Design review of a minibinder against 2-hydroxychromene-2-carboxylate isomerase

The target is 2-hydroxychromene-2-carboxylate isomerase from Alphaproteobacteria. The site is a largely nonpolar surface of helices and loops, with polar side chains along its edge.

Target sequence: MPTPEKTIDYYYSTRSNFTYIGAARLNAMAKASGRRIVHRPILLSVVMPPIGGMPFGERPTMLRNYSMRDVLRCAEHLGVPLLREPIHHMGPFELPSGIVIAGQRAAARGEAGGVDELSLGVLQALWRDDLDIADKAVVAKLCRDAGFTKPDALIDEALSAGVQAELSRNCQEAIVRGVIGAPTYFVDDEPFYGQDRLDYVERALARR

Starting binder, 69 residues: SKEKKIEFYKKYVEAHFLIEKKPKDPKELEKYKDVALELKPLYEKYKDELPDGVIKITEKFIEKVEKLN

A model of the two together, with the target as the first chain:
């Protein structure tokens, strides 16, 4: 019986620490379940105000301090290396967001390269390695490490009007679907917000 | 309803991206005027139903466009 492809829809910021600490586990769950991850990078500064949320830079100090304590606690528990304050956290968004979208488009065209690995690499570069994810040389290496054979062309596509328009559409879609933060996973149209819900994502993936 | 506000949020996102990109190219700055032309009537229609953060961003964008003239 033909059925539509079942996916995991993944709304996230490529600059999010909570996204980072859950990303490898999500990749493992997708592989184990046979489901494809659909990557939908977003800008939290755009998506949060419609639900009354405050982007990271506008949060009260107490909320930022709790969030930092919580992410460090989660990273320690999971054994995931995490930098407290990476230098490039607040850098330009276009290249890190766009490169994931471009990689996903390349995969859809049948080109070599792993989008899941590229996405994880961008997050690791920022939160583990203290690299500038807006630097083309850094991103080109991430593309090669993920198996993409034409990193310069991919970077040009990432910065193109078409890919940046898709980033905008991801934000529009996130608002319509009620995405309340990053990371948000959808399994069979059911939302799960936060990497600390990945046990429930795993349970949902086991259902048929 | 949410369906009625979808067109507003599409233009809101376009406006917010222009704020975030901070373009200096005259061709890109002309996009501010085009987006504002479409956004203003939608904003006035839904303003009383919008969250404060959305109102603040939308009004910041409209003011920026008015200063370009």
């Amino acid at each position: 019986m033909p059925t539509p492809e079942k996916t995991i829809d993944y709304y996230y910021s490529t600059r999010s620490n909570f996204t980072y600490i859950g990303a490898a586990r999500l990749n493992a769950m997708a592989k184990a379940s046979g489901r494809r991850i659909v990557h939908r990078p977003i800008l939290l500064s755009v998506v949060m105000p419609p639900i009354g949320g405050m982007p990271f830079g506008e949060r009260p100090t107490m909320l930022r301090n709790y969030s930092m304590r919580d992410v460090l606690r989660c990273a320690e528990h999971l054994g995931v290396p995490l930098l407290r304050e990476p230098i490039h956290h607040m850098g330009p968004f276009e290249l890190p967001s766009g490169i994931v979208i471009a990689g996903q488009r390349a995969a859809a065209r049948g080109e070599a390269g792993g989008v899941d690995e590229l996405s994880l690499g961008v997050l690791q570069a920022l939160w583990r390695d203290d690299l500038d994810i807006a630097d083309k040389a850094v991103v080109a290496k991430l593309c090669r490490d993920a198996g993409f054979t034409k990193p310069d062309a991919l970077i040009d596509e990432a910065l193109s009007a078409g890919v940046q328009a898709e980033l905008s559409r991801n934000c529009q879609e996130a608002i319509v679907r009620g995405v309340i933060g990053a990371p948000t996973y959808f399994v069979d149209d059911e939302p799960f917000y936060g990497q600390d819900r990945l046990d429930y994502v795993e349970r949902a993936l086991a259902r048929r | 309803s949410k369906e009625k506000k979808i067109e507003f949020y599409k233009k809101y996102v376009e406006a917010h991206f222009l704020i975030e990109k901070k373009p200096k190219d005259p061709k890109e700055l002309e996009k501010y005027k085009d987006v504002a032309l479409e956004l203003k009537p939608l904003y006035e229609k839904y303003k009383d139903e919008l969250p404060d953060g959305v109102i603040k961003i939308t009004e910041k964008f409209i003011e920026k466009v008015e200063k370009l003239n």

Every structure described here, and every gain, loss or tie in binding, is a computational estimate and not a measurement.

Helix 1 of the binder supplies most of the starting interface. Its F17 lies among target L43, V46, L167, S168 and C171, and its V13 meets target V46, S168 and Q172. Binder Y9 covers target P50 and I175, while binder K10, Y12 and H16 rest on target Q172, P50 and V46, respectively. Binder E20 hydrogen bonds to target S45 and touches F93. Beyond this helix, binder P51 in a loop and V54 and I57 in helix 3 gather around target P49 and P50. This design is the first current lead, and changes always refer to binder positions.

Introduced in round 1, G53R is predicted to be neutral for binding. The glycine in helix 3 only grazes target P49, whereas arginine lies against it and forms a salt bridge with target E58. The charge pair may repay little more than the cost of ordering a long side chain and displacing water. The change is not kept.

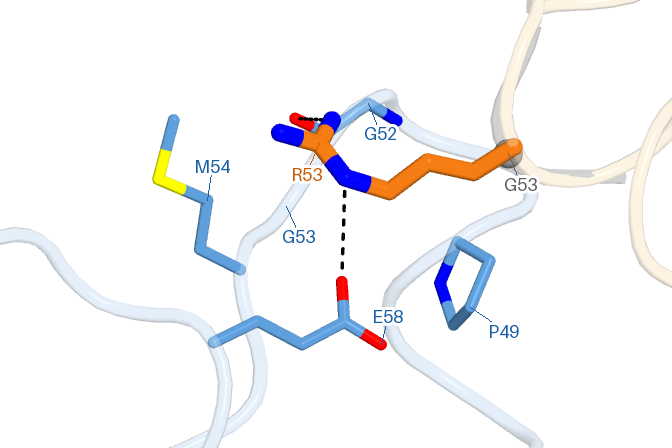
G53R beside target P49, M54 and E58, with the old side chain in gray, the new one in orange and target residues in blue. The close-ups each come from a single predicted structure, whose polar contacts are dashed; the text follows the consensus of the predictions, so the two can differ.

For H16T in round 2, predicted affinity shows no departure from the current lead. Threonine keeps the histidine's contact with target V46, and binder K21 settles against target F93. The imidazole ring appears dispensable, but with nothing gained overall, H16 stays.

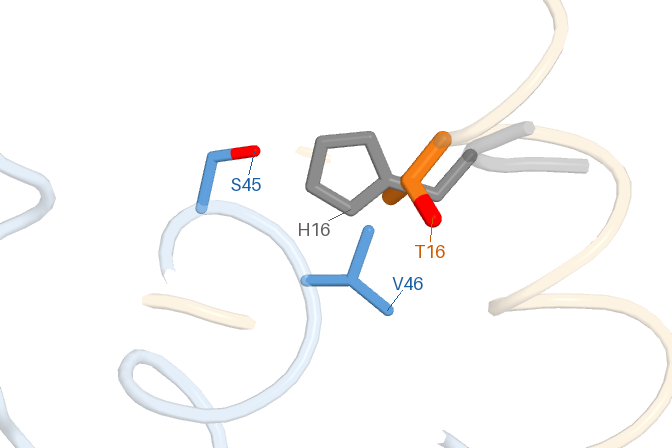
H16T beside target S45 and V46.

Round 3 assesses F17K+E20K+K21E+E44Q, and the binder is predicted to underperform the current lead by a wide margin. No reliable bound arrangement emerges, so only the old contacts offer clues. Lysine at 17 would put a charge among target L43, V46 and L167, and lysine at 20 removes the carboxylate that bonded to target S45. Binder K21 was marginal to the interface and E44 had no lasting contact. The two lysines are thus the likelier causes, though neither is isolated, and the set is dropped.

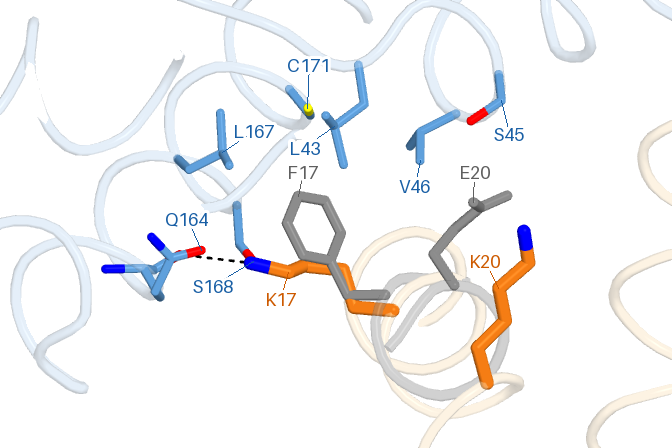
F17K+E20K with target L43, S45, V46, L167 and C171.

Set against the current lead in round 4, F17H alone is predicted to bind far worse. Again the binder cannot be placed with confidence. Histidine retains a flat ring but is smaller and more polar than phenylalanine, which probably suits the target's leucine and valine side chains poorly. F17 stays.

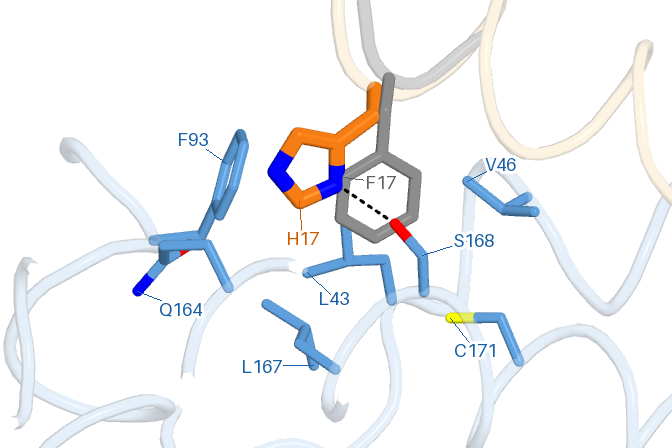
F17H among target L43, V46, F93, L167 and C171.

In round 5, K60Y makes the binder bind better in the prediction. The lysine in helix 3 had no consistent partner, while tyrosine reaches target F56, plausibly extending the nonpolar interface through contact between aromatic rings. Elsewhere, binder Y12 gains a hydrogen bond to the backbone of target V46 and a contact with I175, and binder K56 meets target P55. Some of the benefit may therefore come from better seating of both helices. K60Y is carried into the current lead.

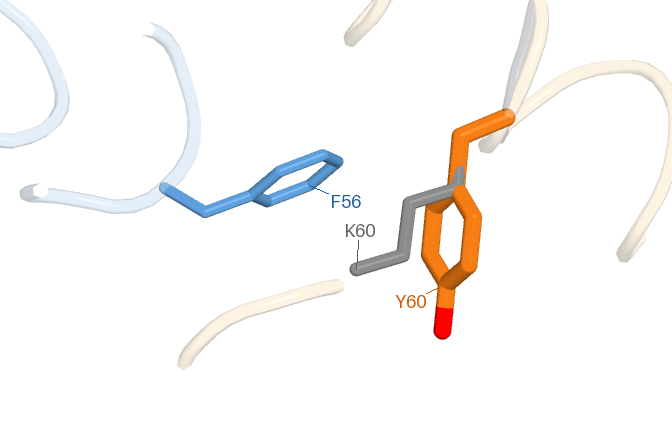
K60Y beside target F56.

Introduced together in round 6, H16W+P51L+K56I+I57W are a large predicted setback, leaving no dependable model of the complex. All the replaced residues were in contact: binder H16 with target S45 and V46, P51 with target P50, K56 with target P55, and I57 with target P49, P55 and F56. The tryptophans may crowd the interface, and losing proline may alter the binder's loop, but these effects cannot be separated. None is kept.

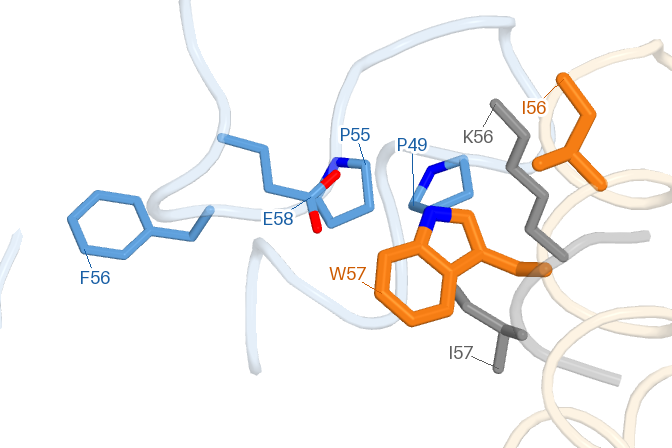
K56I+I57W with target P49, P55, F56 and E58.

Predicted affinity with K2R, in round 7, is level with the current lead. Lysine made no lasting contact from the start of helix 1, whereas arginine lies on target I175 and hydrogen bonds to its backbone. Such contacts may be worth little at an exposed edge, and K2 stays.

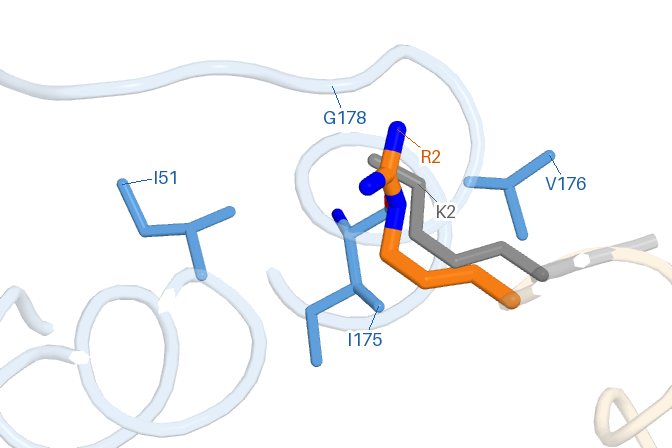
K2R near target I51, I175, V176 and G178.

Round 8 tests G53Y, and the modelled binder underperforms the current lead. Where glycine only brushed the target loop, tyrosine presses against target P49, M54 and P55. However, binder Y12 loses its bond to target V46 and its contact with I175, and binder V13 parts from target C171. The ring may gain local packing by shifting helix 1 out of place. It is not adopted.

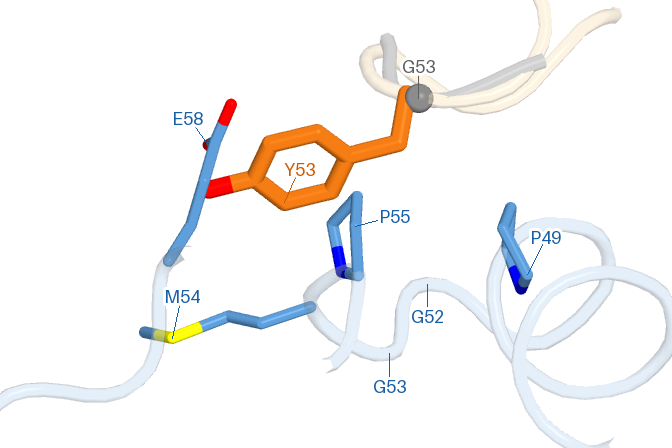
G53Y beside target P49, M54, P55 and E58.

Compared with the current lead, K21R in round 9 is predicted to be equivalent. Lysine rested on target F93, while arginine only skims F93 and E94, and binder V13 loses its contact with target C171. Neither lost contact seems decisive, and the lead is unchanged.

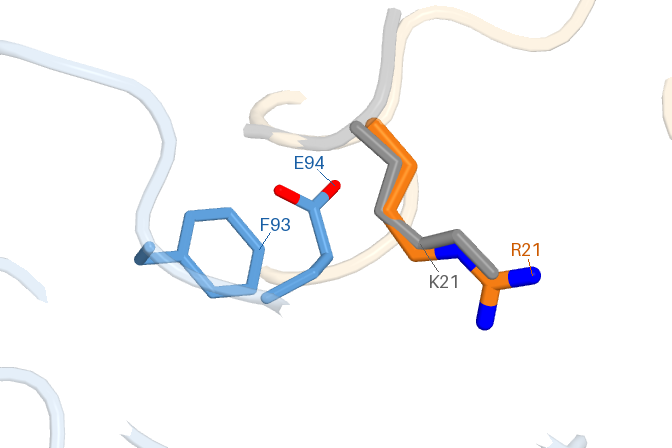
K21R beside target F93 and E94.

In round 10, Y12Q is expected to make binding far worse. Tyrosine lay across target V46, P50 and I175 and hydrogen bonded to the V46 backbone. Glutamine holds none of these contacts, and binder V13 also comes away from target S168 and C171. Although glutamine can form hydrogen bonds, it presumably lacks the reach and broad, rigid surface needed here. Y12 stays.

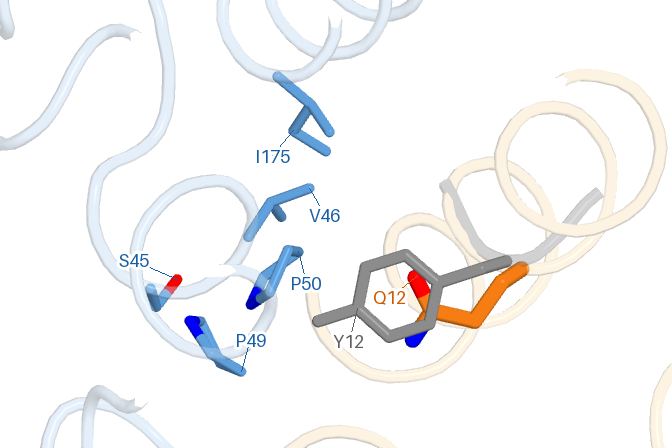
Y12Q with target V46, P49, P50 and I175.

Introduced in round 11, G53H is a large setback for predicted binding. Unlike glycine, histidine sits against target M54 and P55 and hydrogen bonds to E58. Yet binder Y12 again loses its bond to target V46 and its contact with I175, and binder K10 leaves target Q172. Since arginine was tolerated here in the starting design, a rigid ring near the backbone may matter more than size alone. Glycine is retained.

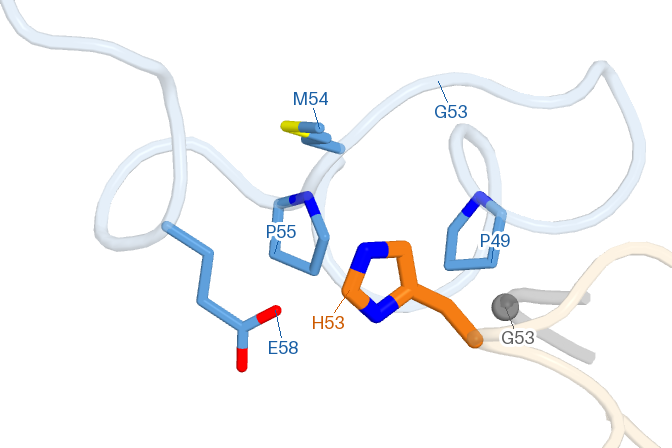
G53H beside target M54, P55 and E58.

Round 12 returns to F17H, now alongside Y60, and predicted affinity declines from the current lead. This time a bound arrangement can be read. Histidine keeps target F93 and L167 and picks up Q164, but gives up L43, V46, S168 and C171. This fits a polar ring withdrawing from the nonpolar patch, and the change is again set aside.

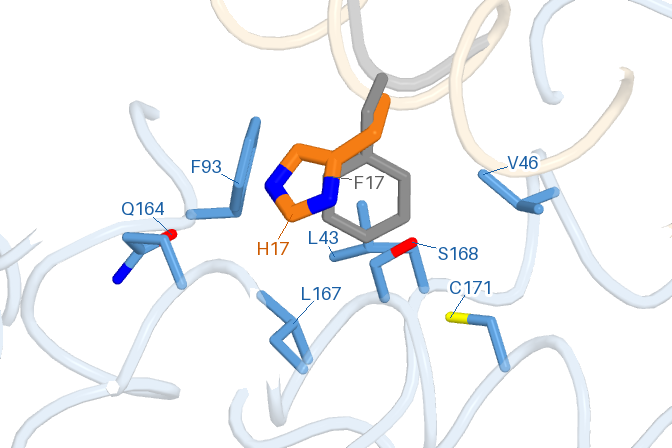
F17H with target L43, V46, F93, Q164 and L167.

Round 13 assesses F17K+E20K+G53I+Y60I, and the binder is computed to fall far short of the current lead. It has no trustworthy placement on the target. The set puts charge at the nonpolar patch, removes the partner of target S45, adds a branched side chain beside the target loop and takes away the ring that met target F56. Any of these could contribute, and none is carried forward.

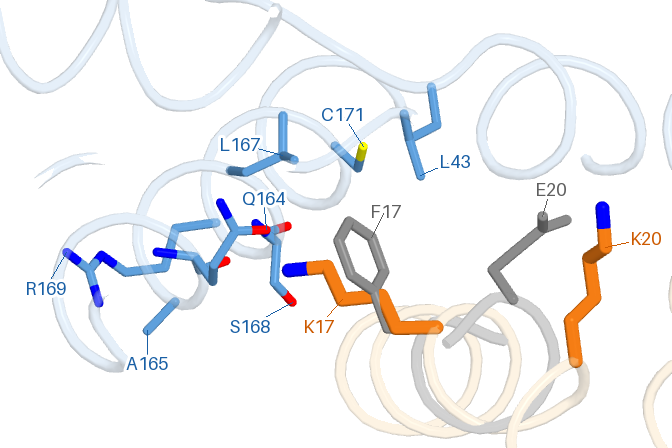
F17K+E20K, with the variant laid onto the earlier design's pose, near target L43, L167, S168 and C171.

Against the current lead, E20K+G53E+V54I+Y60I in round 14 is predicted to be far worse. Binder K20 and I60 lose touch with the target, I54 keeps target P49 but not P50, and binder E53 brings a negative charge close to target E58. Binder Y12 also loses its bond to target V46 and its contacts with P50 and I175. Repulsion and lost packing probably combine, in unknown shares, and the set is dropped.

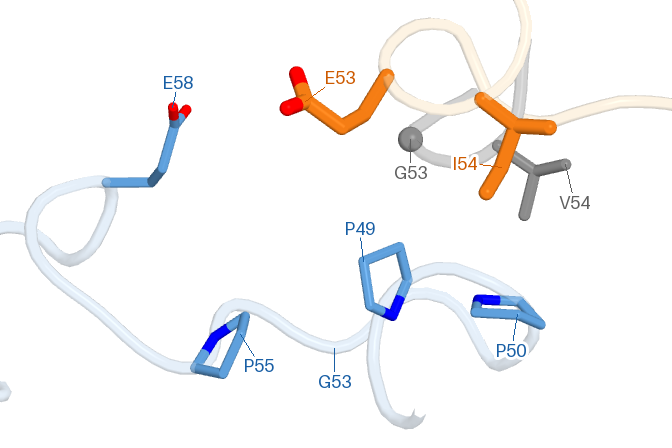
G53E+V54I beside target P49, P50, P55 and E58.

In round 15, K10D makes no appreciable difference to predicted binding. Aspartate still lies against target Q172 and adds a hydrogen bond to it involving backbone, while binder V13 slips from target C171. Tolerance of a reversed charge suggests that position 10 does not depend on being positive. K10 stays.

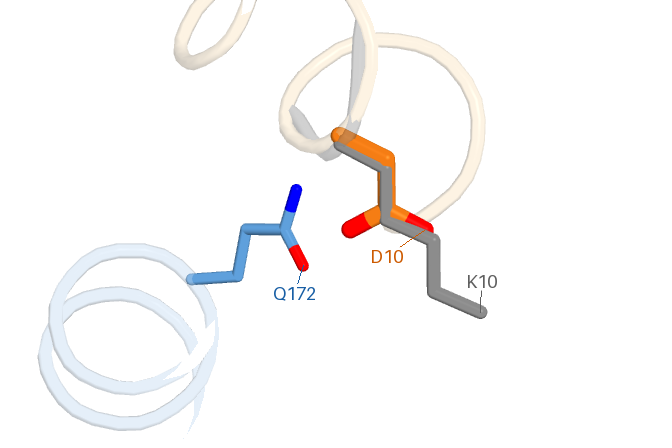
K10D beside target Q172.

Introduced in round 16, Y9L+E14D+F17M+E20I is a predicted improvement for binding. Binder L9 keeps the tyrosine's contacts with target P50 and I175. Binder D14 hydrogen bonds to target Q172, where the longer glutamate had no regular partner, and binder K10 gains a backbone hydrogen bond with the same residue. Binder M17 retains target L43, F93 and L167 but not V46, S168 or C171, and binder I20 stays on target F93 while giving up the bond to S45. Nonpolar neighbors for F93 and polar partners for Q172 could explain the gain, but no single change can be credited. All four enter the current lead.

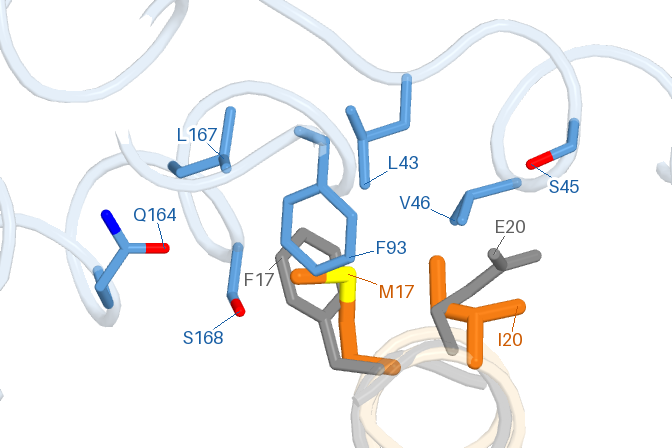
F17M+E20I with target L43, S45, V46, F93 and L167.

With I6E in round 17, predicted affinity declines from the current lead. Isoleucine only just reached target V176, and glutamate makes no stable contact. Binder D14 gains a hydrogen bond to target S168, but binder Y12 loses target I175. A small shift of helix 1 is possible, though the contacts at position 6 explain little. I6 stays.

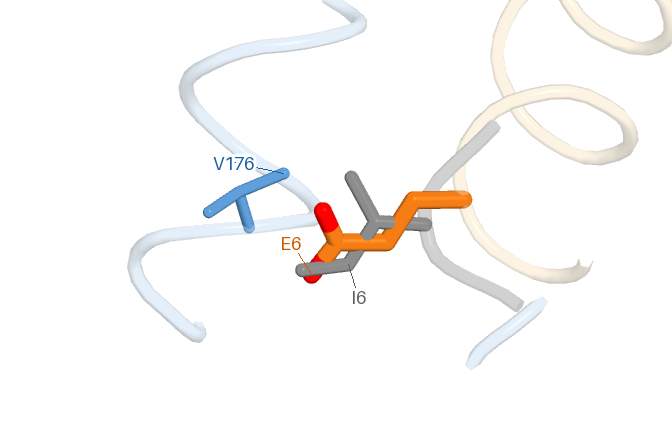
I6E near target V176.

The best design overall is the lead from round 16, which carries Y9L+E14D+F17M+E20I+K60Y. It is predicted to bind far better than the starting design, and its interface is modelled with confidence.

Final sequence: SKEKKIEFLKKYVDAHMLIIKKPKDPKELEKYKDVALELKPLYEKYKDELPDGVIKITEYFIEKVEKLN

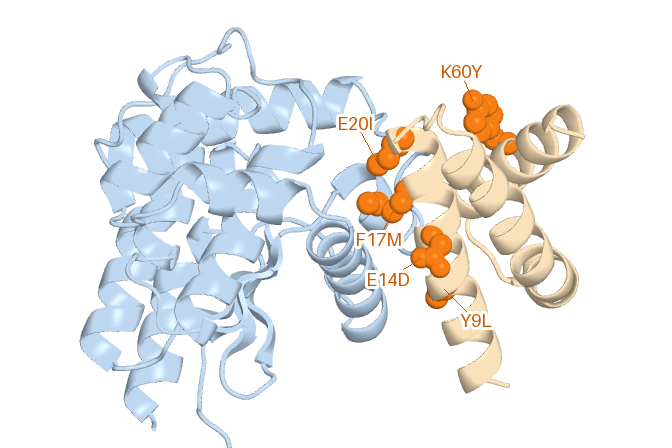
The final complex, with the target in pale blue, the binder in pale orange and side chains that differ from the start as orange spheres.

The predictions favor a binder whose helix 1 lays a mostly nonpolar face across this site. Tyrosine at 12 appears central, joining target P50 and I175 while bonding to the V46 backbone, with binder V13 packed alongside. Position 17 favors a sizeable nonpolar side chain for target L43, F93 and L167, either phenylalanine or methionine. Methionine is supported only in company with leucine at 9, isoleucine at 20 and an aspartate at 14 that bonds to target Q172. On the other side, binder P51, V54, K56 and I57 follow the target's proline-rich stretch, and tyrosine at 60, against target F56, is the one gain traced to a single change.

The predictions disfavor histidine at 17, glutamine at 12, glutamate at 6 and aromatic rings at binder position 53, where glycine serves well. Lysines at 17 and 20, tryptophans at 16 and 57, and an acid near target E58 are also suspect, though they appear only in combinations. The single changes at binder positions 2, 10, 16 and 21 are tolerated without benefit. An added contact does not by itself raise predicted affinity, and is best avoided when it comes at the expense of binder Y12's hold on the target.